# Nanobody replacements against a Chelativorans DUF982 protein

The target is a DUF982 domain-containing protein from Chelativorans, possibly a single domain of it.

Target sequence: MKEKRWSEKVSVQGEGDIIFDIVSVRQAAEFLILHWPEAHSGSWKHVHAQTACLDVLEGKRDAEDARRAFLEAAEEAGILSS

Starting nanobody, numbered sequentially along the chain: QVQLVESGGGLVQAGGSLRLSCVVSGSVSSLNVQGWYRQAPGKQRELVAAIIGADLTGYVDSVKGRFTISKDNAKKTVYLQMNSLKPEDTADYFCNLLQFGPSVERVWGQGTQVTVSS

Folding the sequences together gives this model.
Amino acid sequence: MKEKRWSEKVSVQGEGDIIFDIVSVRQAAEFLILHWPEAHSGSWKHVHAQTACLDVLEGKRDAEDARRAFLEAAEEAGILSS
Amino acid sequence: QVQLVESGGGLVQAGGSLRLSCVVSGSVSSLNVQGWYRQAPGKQRELVAAIIGADLTGYVDSVKGRFTISKDNAKKTVYLQMNSLKPEDTADYFCNLLQFGPSVERVWGQGTQVTVSS
């Protein structure tokens, strides 16, 4: 299984204010699919982040591009943790 | 049909440790979220720790650094290692599985009681 780690962790808040520290494109893809807030599920940025992650896992795109897309989606959803 | 069976609860003094186990019977999809919830008397059930997919773990702030969630896919078992237990950790602890197979399925265990005495 490809891991495709990115440069710096991204901390996001999930259900019950649980904090997840995401360090790879695979982890981000799993979070986007399995644990995304319902209110922002299916938004343009949510779908774009998923696509970016898949492109990276297929070897078509740099991991940092997926990290940026994930950050933008997480910011829109209000789940970034400092 | 999937069933979850928790074990490992009991009475322990503050500062002690317990390890909870949750054995999953039936088919488990690789697309899943496994977690431990707890419910103290008169309170709402709350998520304490979760594993998203393969290895992405998360914890509520009050247990971070003291509790560790892990899983063993070969044994179909999810664990919660609870160290440095406090009286406020007293609750009924429930294992939960959310999985994406032919349909979306959420399964609960029956619970195991943890009592931490001062």
């Amino acid at each position: 299984m490809k891991e495709k780690r990115w440069s710096e962790k991204v901390s996001v808040q999930g259900e019950g204010d649980i904090i997840f520290d995401i360090v790879s494109v695979r982890q981000a893809a799993e979070f986007l699919i399995l644990h995304w807030p319902e209110a922002h599920s299916g938004s343009w940025k949510h779908v774009h982040a998923q696509t970016a992650c898949l492109d990276v896992l297929e070897g078509k795109r740099d991991a940092e591009d997926a990290r940026r897309a994930f950050l933008e989606a997480a910011e829109e959803a209000g789940i970034l943790s400092s | 049909q999937v069933q979850l069976v928790e074990s490992g609860g009991g009475l322990v003094q503050a500062g002690g440790s317990l390890r909870l186990s949750c054995v999953v019977s039936g088919s488990v999809s690789s697309l899943n979220v496994q977690g431990w919830y707890r419910q103290a008397p008169g309170k709402q059930r709350e998520l304490v720790a979760a594993i998203i997919g393969a290895d992405l773990t998360g914890y509520v702030d009050s247990v971070k650094g003291r509790f560790t969630i892990s899983k063993d896919n070969a044994k179909k078992t999810v664990y919660l290692q609870m160290n440095s237990l406090k009286p406020e950790d007293t609750a009924d602890y429930f294992c939960n599985l959310l999985q994406f197979g032919p349909s979306v399925e959420r399964v609960w265990g029956q619970g195991t009681q943890v009592t931490v005495s001062s």

Every structure here is computed, and every verdict on binding comes from a prediction of the interface rather than a measurement.

## G58L

Q: Suppose the starting nanobody acquires G58L in CDR2. Which way would predicted binding move?

A: Sharply downward. G58 only grazes target I18, I19 and F20, and with leucine the model finds no reliable pose. Glycine has no side chain, so it may allow an approach to this target strand that leucine obstructs. The starting nanobody remains the working design.

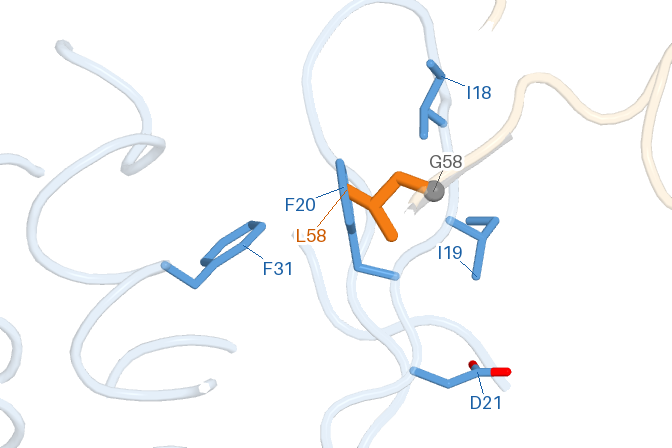
G58L laid onto the earlier pose near target I18, I19 and F20, with the old side chain gray, the new one orange and target residues blue. Dashes in these pictures mark polar contacts in a single prediction; a bond that most other predictions lack is treated as absent in the text.

## G58I

Q: Does G58I weaken predicted binding?

A: Yes, greatly, so G58 stays. The glycine's light contacts again give way to an uncertain pose. Isoleucine matches the hydrophobic character of target I18, I19 and F20, but matching chemistry probably cannot help where space is lacking.

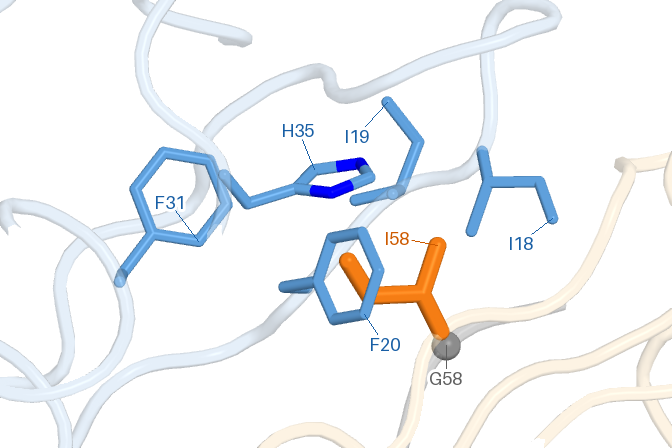
G58I laid onto the earlier pose near target I18, I19 and F20.

## A54R and T57I

Q: If we dropped the CDR2 pair A54R and T57I from the panel, would we miss a better binder?

A: Yes, this variant is predicted to bind far better, and both replacements enter the working design. R54 keeps alanine's backbone hydrogen bond to target E30, although it brings a positive charge near target R26. T57 brushes target I19 and F20, whereas I57 brushes only F20. Elsewhere, framework V60 now packs against target I18.

That added hydrophobic contact may help, but the contacts do not readily explain so large a gain, and neither replacement can be credited alone.

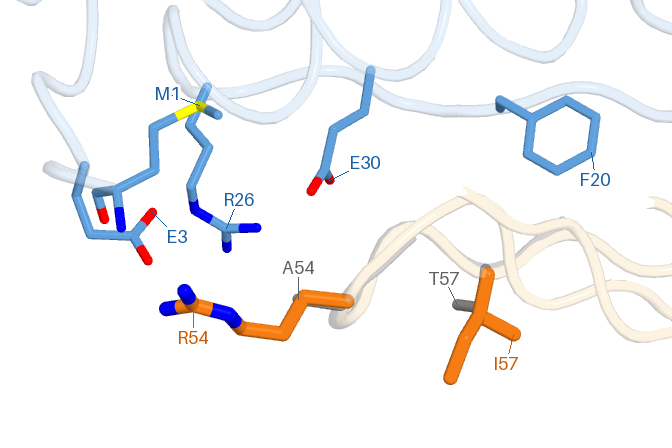
A54R and T57I with target F20, R26 and E30.

## V33I

Q: Imagine the working design with V33I in CDR1. Where does predicted binding go?

A: Far down, and we keep valine. V33 rests against target L34, while the isoleucine variant cannot be placed with confidence. The difference is a single methylene group, which suggests a snug fit with little room to spare.

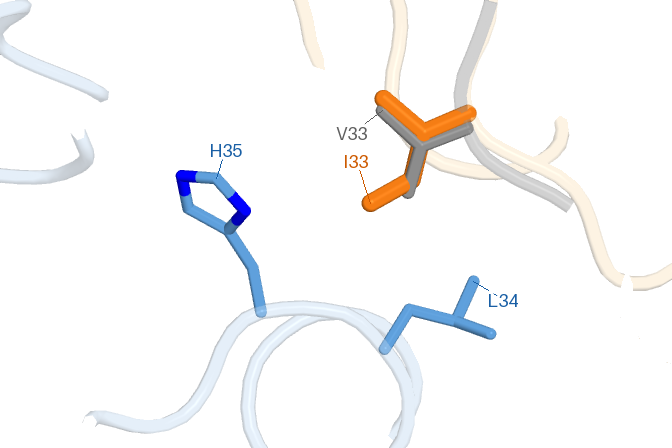
V33I beside target L34 and H35.

## G58K and F100Y

Q: Does combining G58K in CDR2 with F100Y in CDR3 weaken binding?

A: Yes, predicted binding falls steeply, and the pair is left behind. Beforehand, G58 skims target I18, I19 and F20, and F100 packs against target L34. Afterward, no dependable pose emerges. The earlier results at position 58 make lysine a suspect, but this variant cannot separate the two replacements.

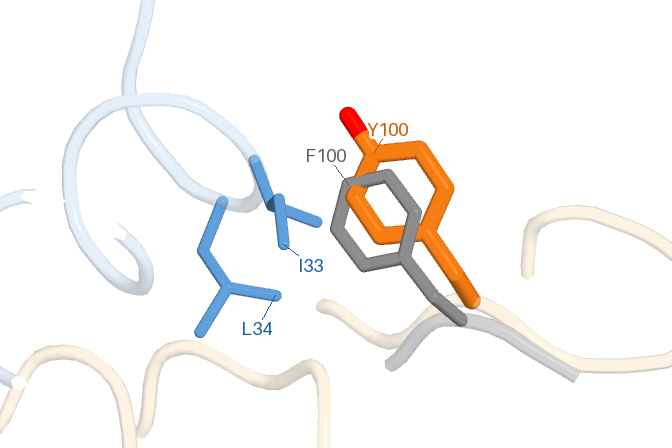
F100Y laid onto the earlier pose near target I33 and L34.

## G58N

Q: Would leaving G58N off the panel mean missing a better binder?

A: No, we can drop it, as predicted binding declines severely. Even the modest, polar asparagine leaves the pose unresolved where glycine lightly meets target I18, I19 and F20. Hydrophobic, charged and neutral polar side chains have now all appeared here in much poorer variants. The likely requirement is glycine's small size or its backbone flexibility.

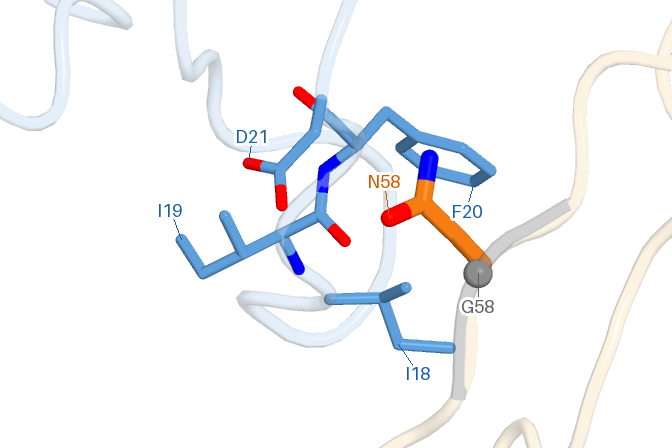
G58N laid onto the earlier pose near target I18 through D21.

## N32D

Q: If the working design takes on N32D in CDR1, which direction does predicted binding move?

A: Steeply downward, so N32 stays. Asparagine makes only glancing contact with target L34, yet aspartate yields no trustworthy pose. The two are similar in size, so the added charge near a hydrophobic residue, or the loss of an amide that supports the loop, could be responsible.

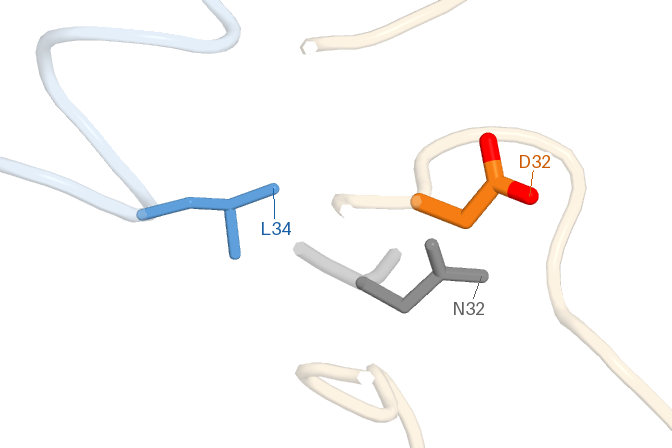
N32D beside target L34.

## N32Y

Q: Does N32Y weaken binding in the model?

A: Yes, by a wide margin, and it is not kept. Tyrosine grazes target L34 just as asparagine does, so the contacts do not explain the loss. With both a charged and an aromatic replacement faring badly, asparagine itself may help shape CDR1.

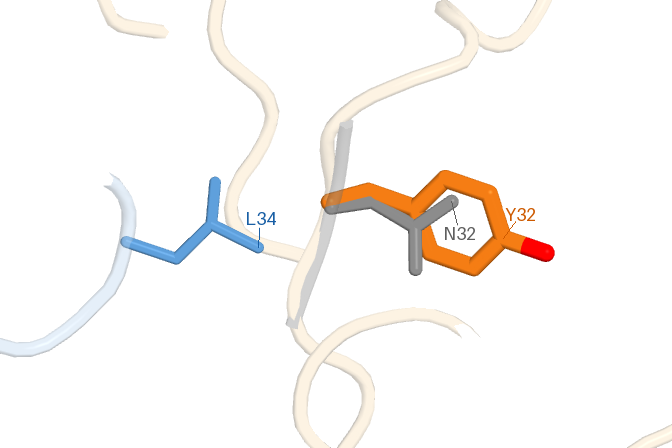
N32Y beside target L34.

## F100Y

Q: Suppose we skip F100Y on its own. Do we pass over a better binder?

A: Yes, it is predicted to bind better, and it joins the working design. Tyrosine preserves phenylalanine's packing against target L34 and adds a hydrogen bond to the backbone of target I33. A ring bearing a hydroxyl plausibly suits this helix, which offers both a hydrophobic side chain and a polar backbone. The result also points to G58K as the trouble in the earlier pair.

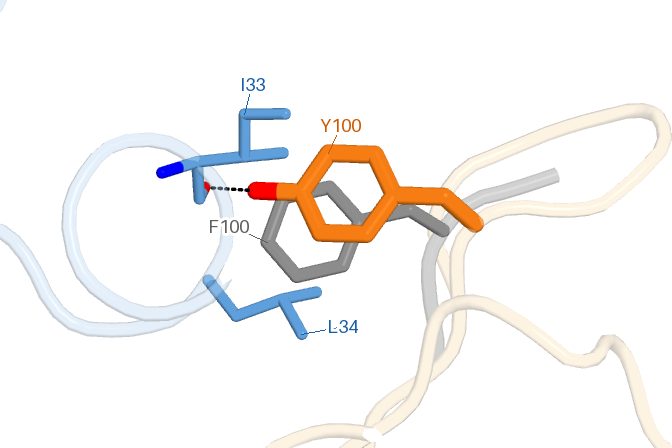
F100Y beside target I33 and L34.

## L98N

Q: Now give the working design L98N in CDR3. Which way does predicted binding shift?

A: Upward, and N98 is carried forward. L98 is in marginal contact with target L34, while asparagine has no consistent contact with the target, so no new interaction explains the gain. A polar residue may suit the loop's shape or solvent exposure better.

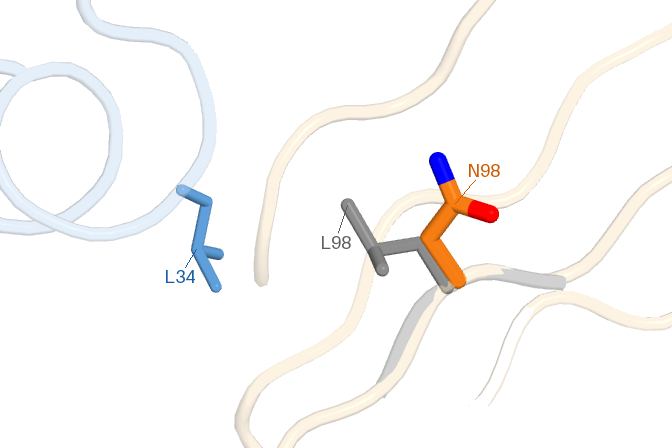
L98N with target L34.

## Q34M and N98L

Q: Does Q34M in CDR1, together with N98L in CDR3, weaken predicted binding?

A: Yes, it does, and neither is adopted. Binder position 34 makes no lasting target contact as glutamine or methionine, and L98 regains the faint touch on target L34 that N98 lacks. The decline fits the preference just seen for asparagine at 98, though methionine's share is unknown.

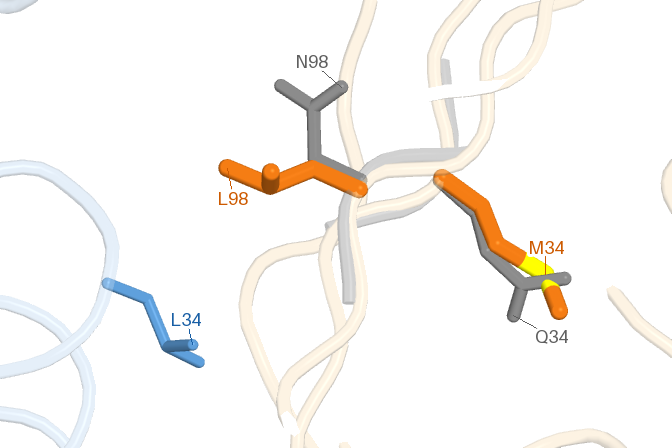
N98L and Q34M with target L34.

## Q34M and Q99P

Q: Would dropping Q34M paired with Q99P in CDR3 cost us a better binder?

A: No, predicted binding is far worse, so both glutamines stay. Neither steadily contacts the target. M34 does not either, while P99 brushes target E15 and H35. Binder V60 gains packing on target D17, Y100 gains packing on target G14, and N98 forms a backbone hydrogen bond to target H35. Meanwhile, binder I52 loses its packing on target E30.

These scattered changes suggest a shifted, less favorable fit despite the new contacts. Proline's rigid backbone could cause that, but its effect is not isolated.

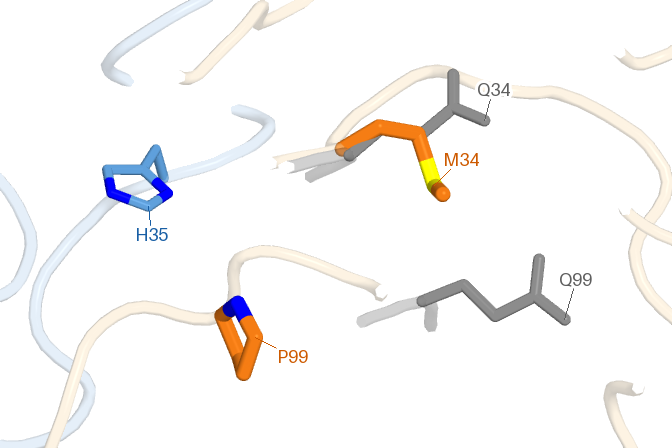
Q99P and Q34M with target H35, the old binder laid onto the new pose.

## I52S and Y100R

Q: Picture the working design with I52S in CDR2 and Y100R in CDR3. Where does predicted binding head?

A: A long way down, and the pair is discarded. I52 packs against target F20, E30, F31, L34 and H35, whereas serine offers just a hydrogen bond to H35. Y100 lies against target L34, whereas arginine only skims target I33.

The surroundings rearrange too. Binder V33 gains packing on target H35, L56 trades target I22 for E30, and Y59 forms a backbone hydrogen bond with target I19. Binder Y37 loses its packing on target E15, and R54 loses its backbone bond to target E30. The new contacts apparently cannot compensate for so much lost packing, although we cannot divide the blame between the replacements.

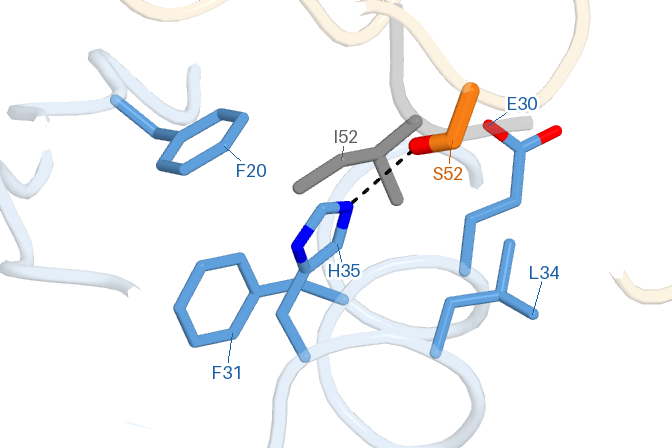
I52S with target F20, E30, F31, L34 and H35.

## I57L

Q: Does I57L in CDR2 weaken predicted binding?

A: Yes, substantially, so I57 remains. Isoleucine grazes target F20, and leucine grazes both I19 and F20, which hardly accounts for the fall. Isoleucine, like the original threonine, branches next to the backbone, and that shape may help position this stretch of CDR2.

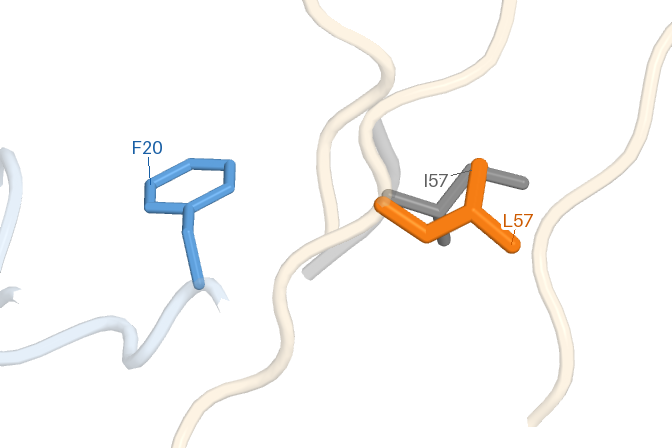
I57L beside target F20.

## L56R

Q: If L56R in CDR2 goes untested, do we overlook a better binder?

A: No, it is predicted to bind much worse and can go. L56 nestles among target F20, I22, Q27 and F31, where a strand meets a helix. With arginine, no convincing pose appears. This largely hydrophobic site is probably a costly place to bury a charge.

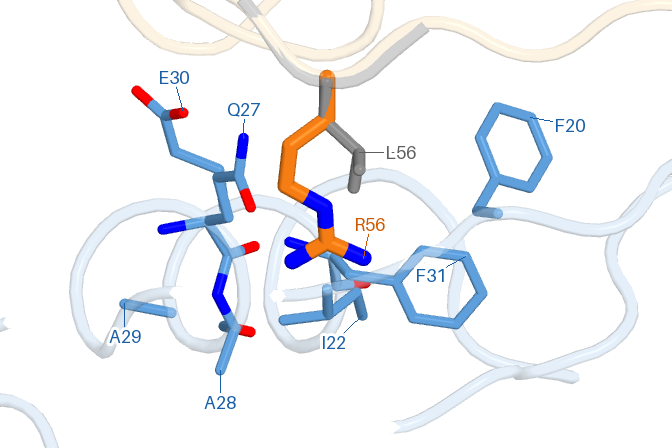
L56R laid onto the earlier pose among target F20, I22, Q27 and F31.

## R54Y and L56H

Q: Let the working design acquire R54Y and L56H, both in CDR2. Which way does predicted binding turn?

A: Sharply down, and neither is retained. R54 has a backbone hydrogen bond to target E30, and L56 packs into the site around target F20 and F31. The variant has no reliable pose. Tyrosine removes the like charge near target R26, but histidine puts a polar ring in leucine's place. That mismatch is a plausible cause, though the pair does not isolate it.

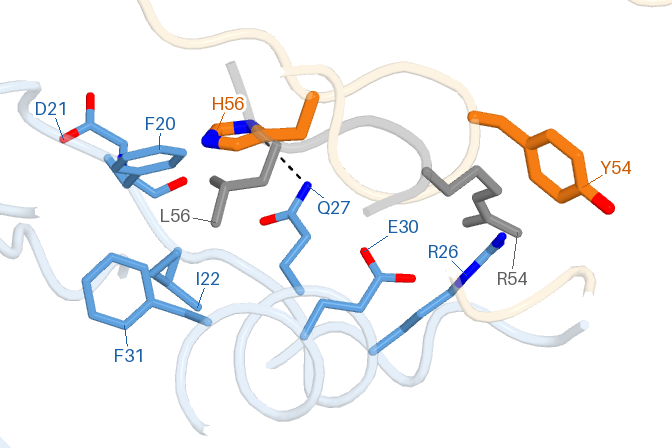
L56H and R54Y with target F20, I22, R26, Q27, E30 and F31.

## L56K

Q: Does L56K weaken binding?

A: Yes, the prediction is far poorer, and leucine stays. Its packing against target F20, I22, Q27 and F31 gives way to an unresolved pose. Lysine has a hydrocarbon stem but ends in a charge. Together with the arginine and histidine variants, this suggests that the site prefers a nonpolar occupant.

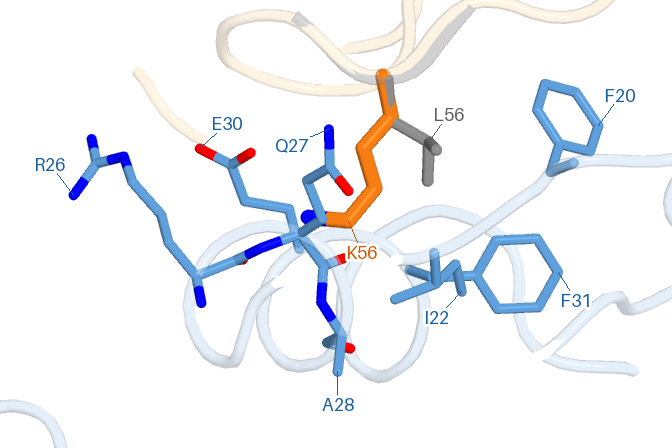
L56K laid onto the earlier pose among target F20, I22, Q27 and F31.

## L31I

Q: Would omitting L31I in CDR1 mean missing a better binder?

A: No, predicted binding declines, and L31 stays. Both side chains pack against target L34, so the contacts give no clear reason. Moving the branch closer to the backbone may subtly spoil the fit.

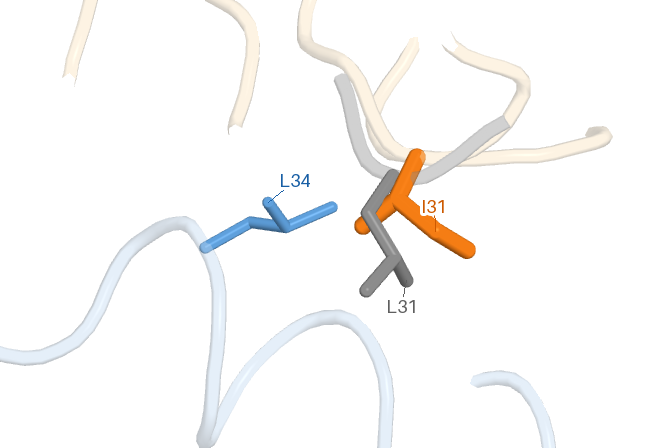
L31I beside target L34.

## What this target wants from a binder

The best design carries A54R, T57I, L98N and F100Y. It has a confidently modelled interface and is predicted to bind far better than the start.

Final sequence: QVQLVESGGGLVQAGGSLRLSCVVSGSVSSLNVQGWYRQAPGKQRELVAAIIGRDLIGYVDSVKGRFTISKDNAKKTVYLQMNSLKPEDTADYFCNLNQYGPSVERVWGQGTQVTVSS

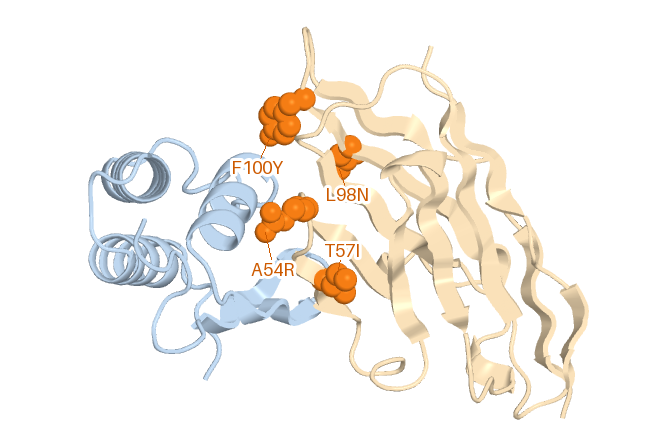
The whole final complex, with the target pale blue, the binder pale orange and the side chains that differ from the start as orange spheres.

The predictions favor a closely fitted hydrophobic core. Binder I52 and L56 cover the patch around target F20 and F31, while L31, V33, I52 and Y100 gather around target L34. Position 100 does better with tyrosine than phenylalanine, although its hydrogen bond to target I33 is not evident in the final model. From the framework, L47 and V60 pack against target I18.

Polar contacts complete the modelled interface: binder Y37 hydrogen-bonds to target E15, D55 to target Q27, and the R54 backbone to target E30. The predictions favor R54 and I57 as a pair, along with asparagine at binder positions 32 and 98, where direct contact is slight or absent.

They argue against adding a side chain at G58, putting a charge at L56, or exchanging I52 and Y100 together for serine and arginine. Even conservative replacements at binder L31, V33 and I57 lower predicted binding, so side-chain shape appears to matter as much as hydrophobic character.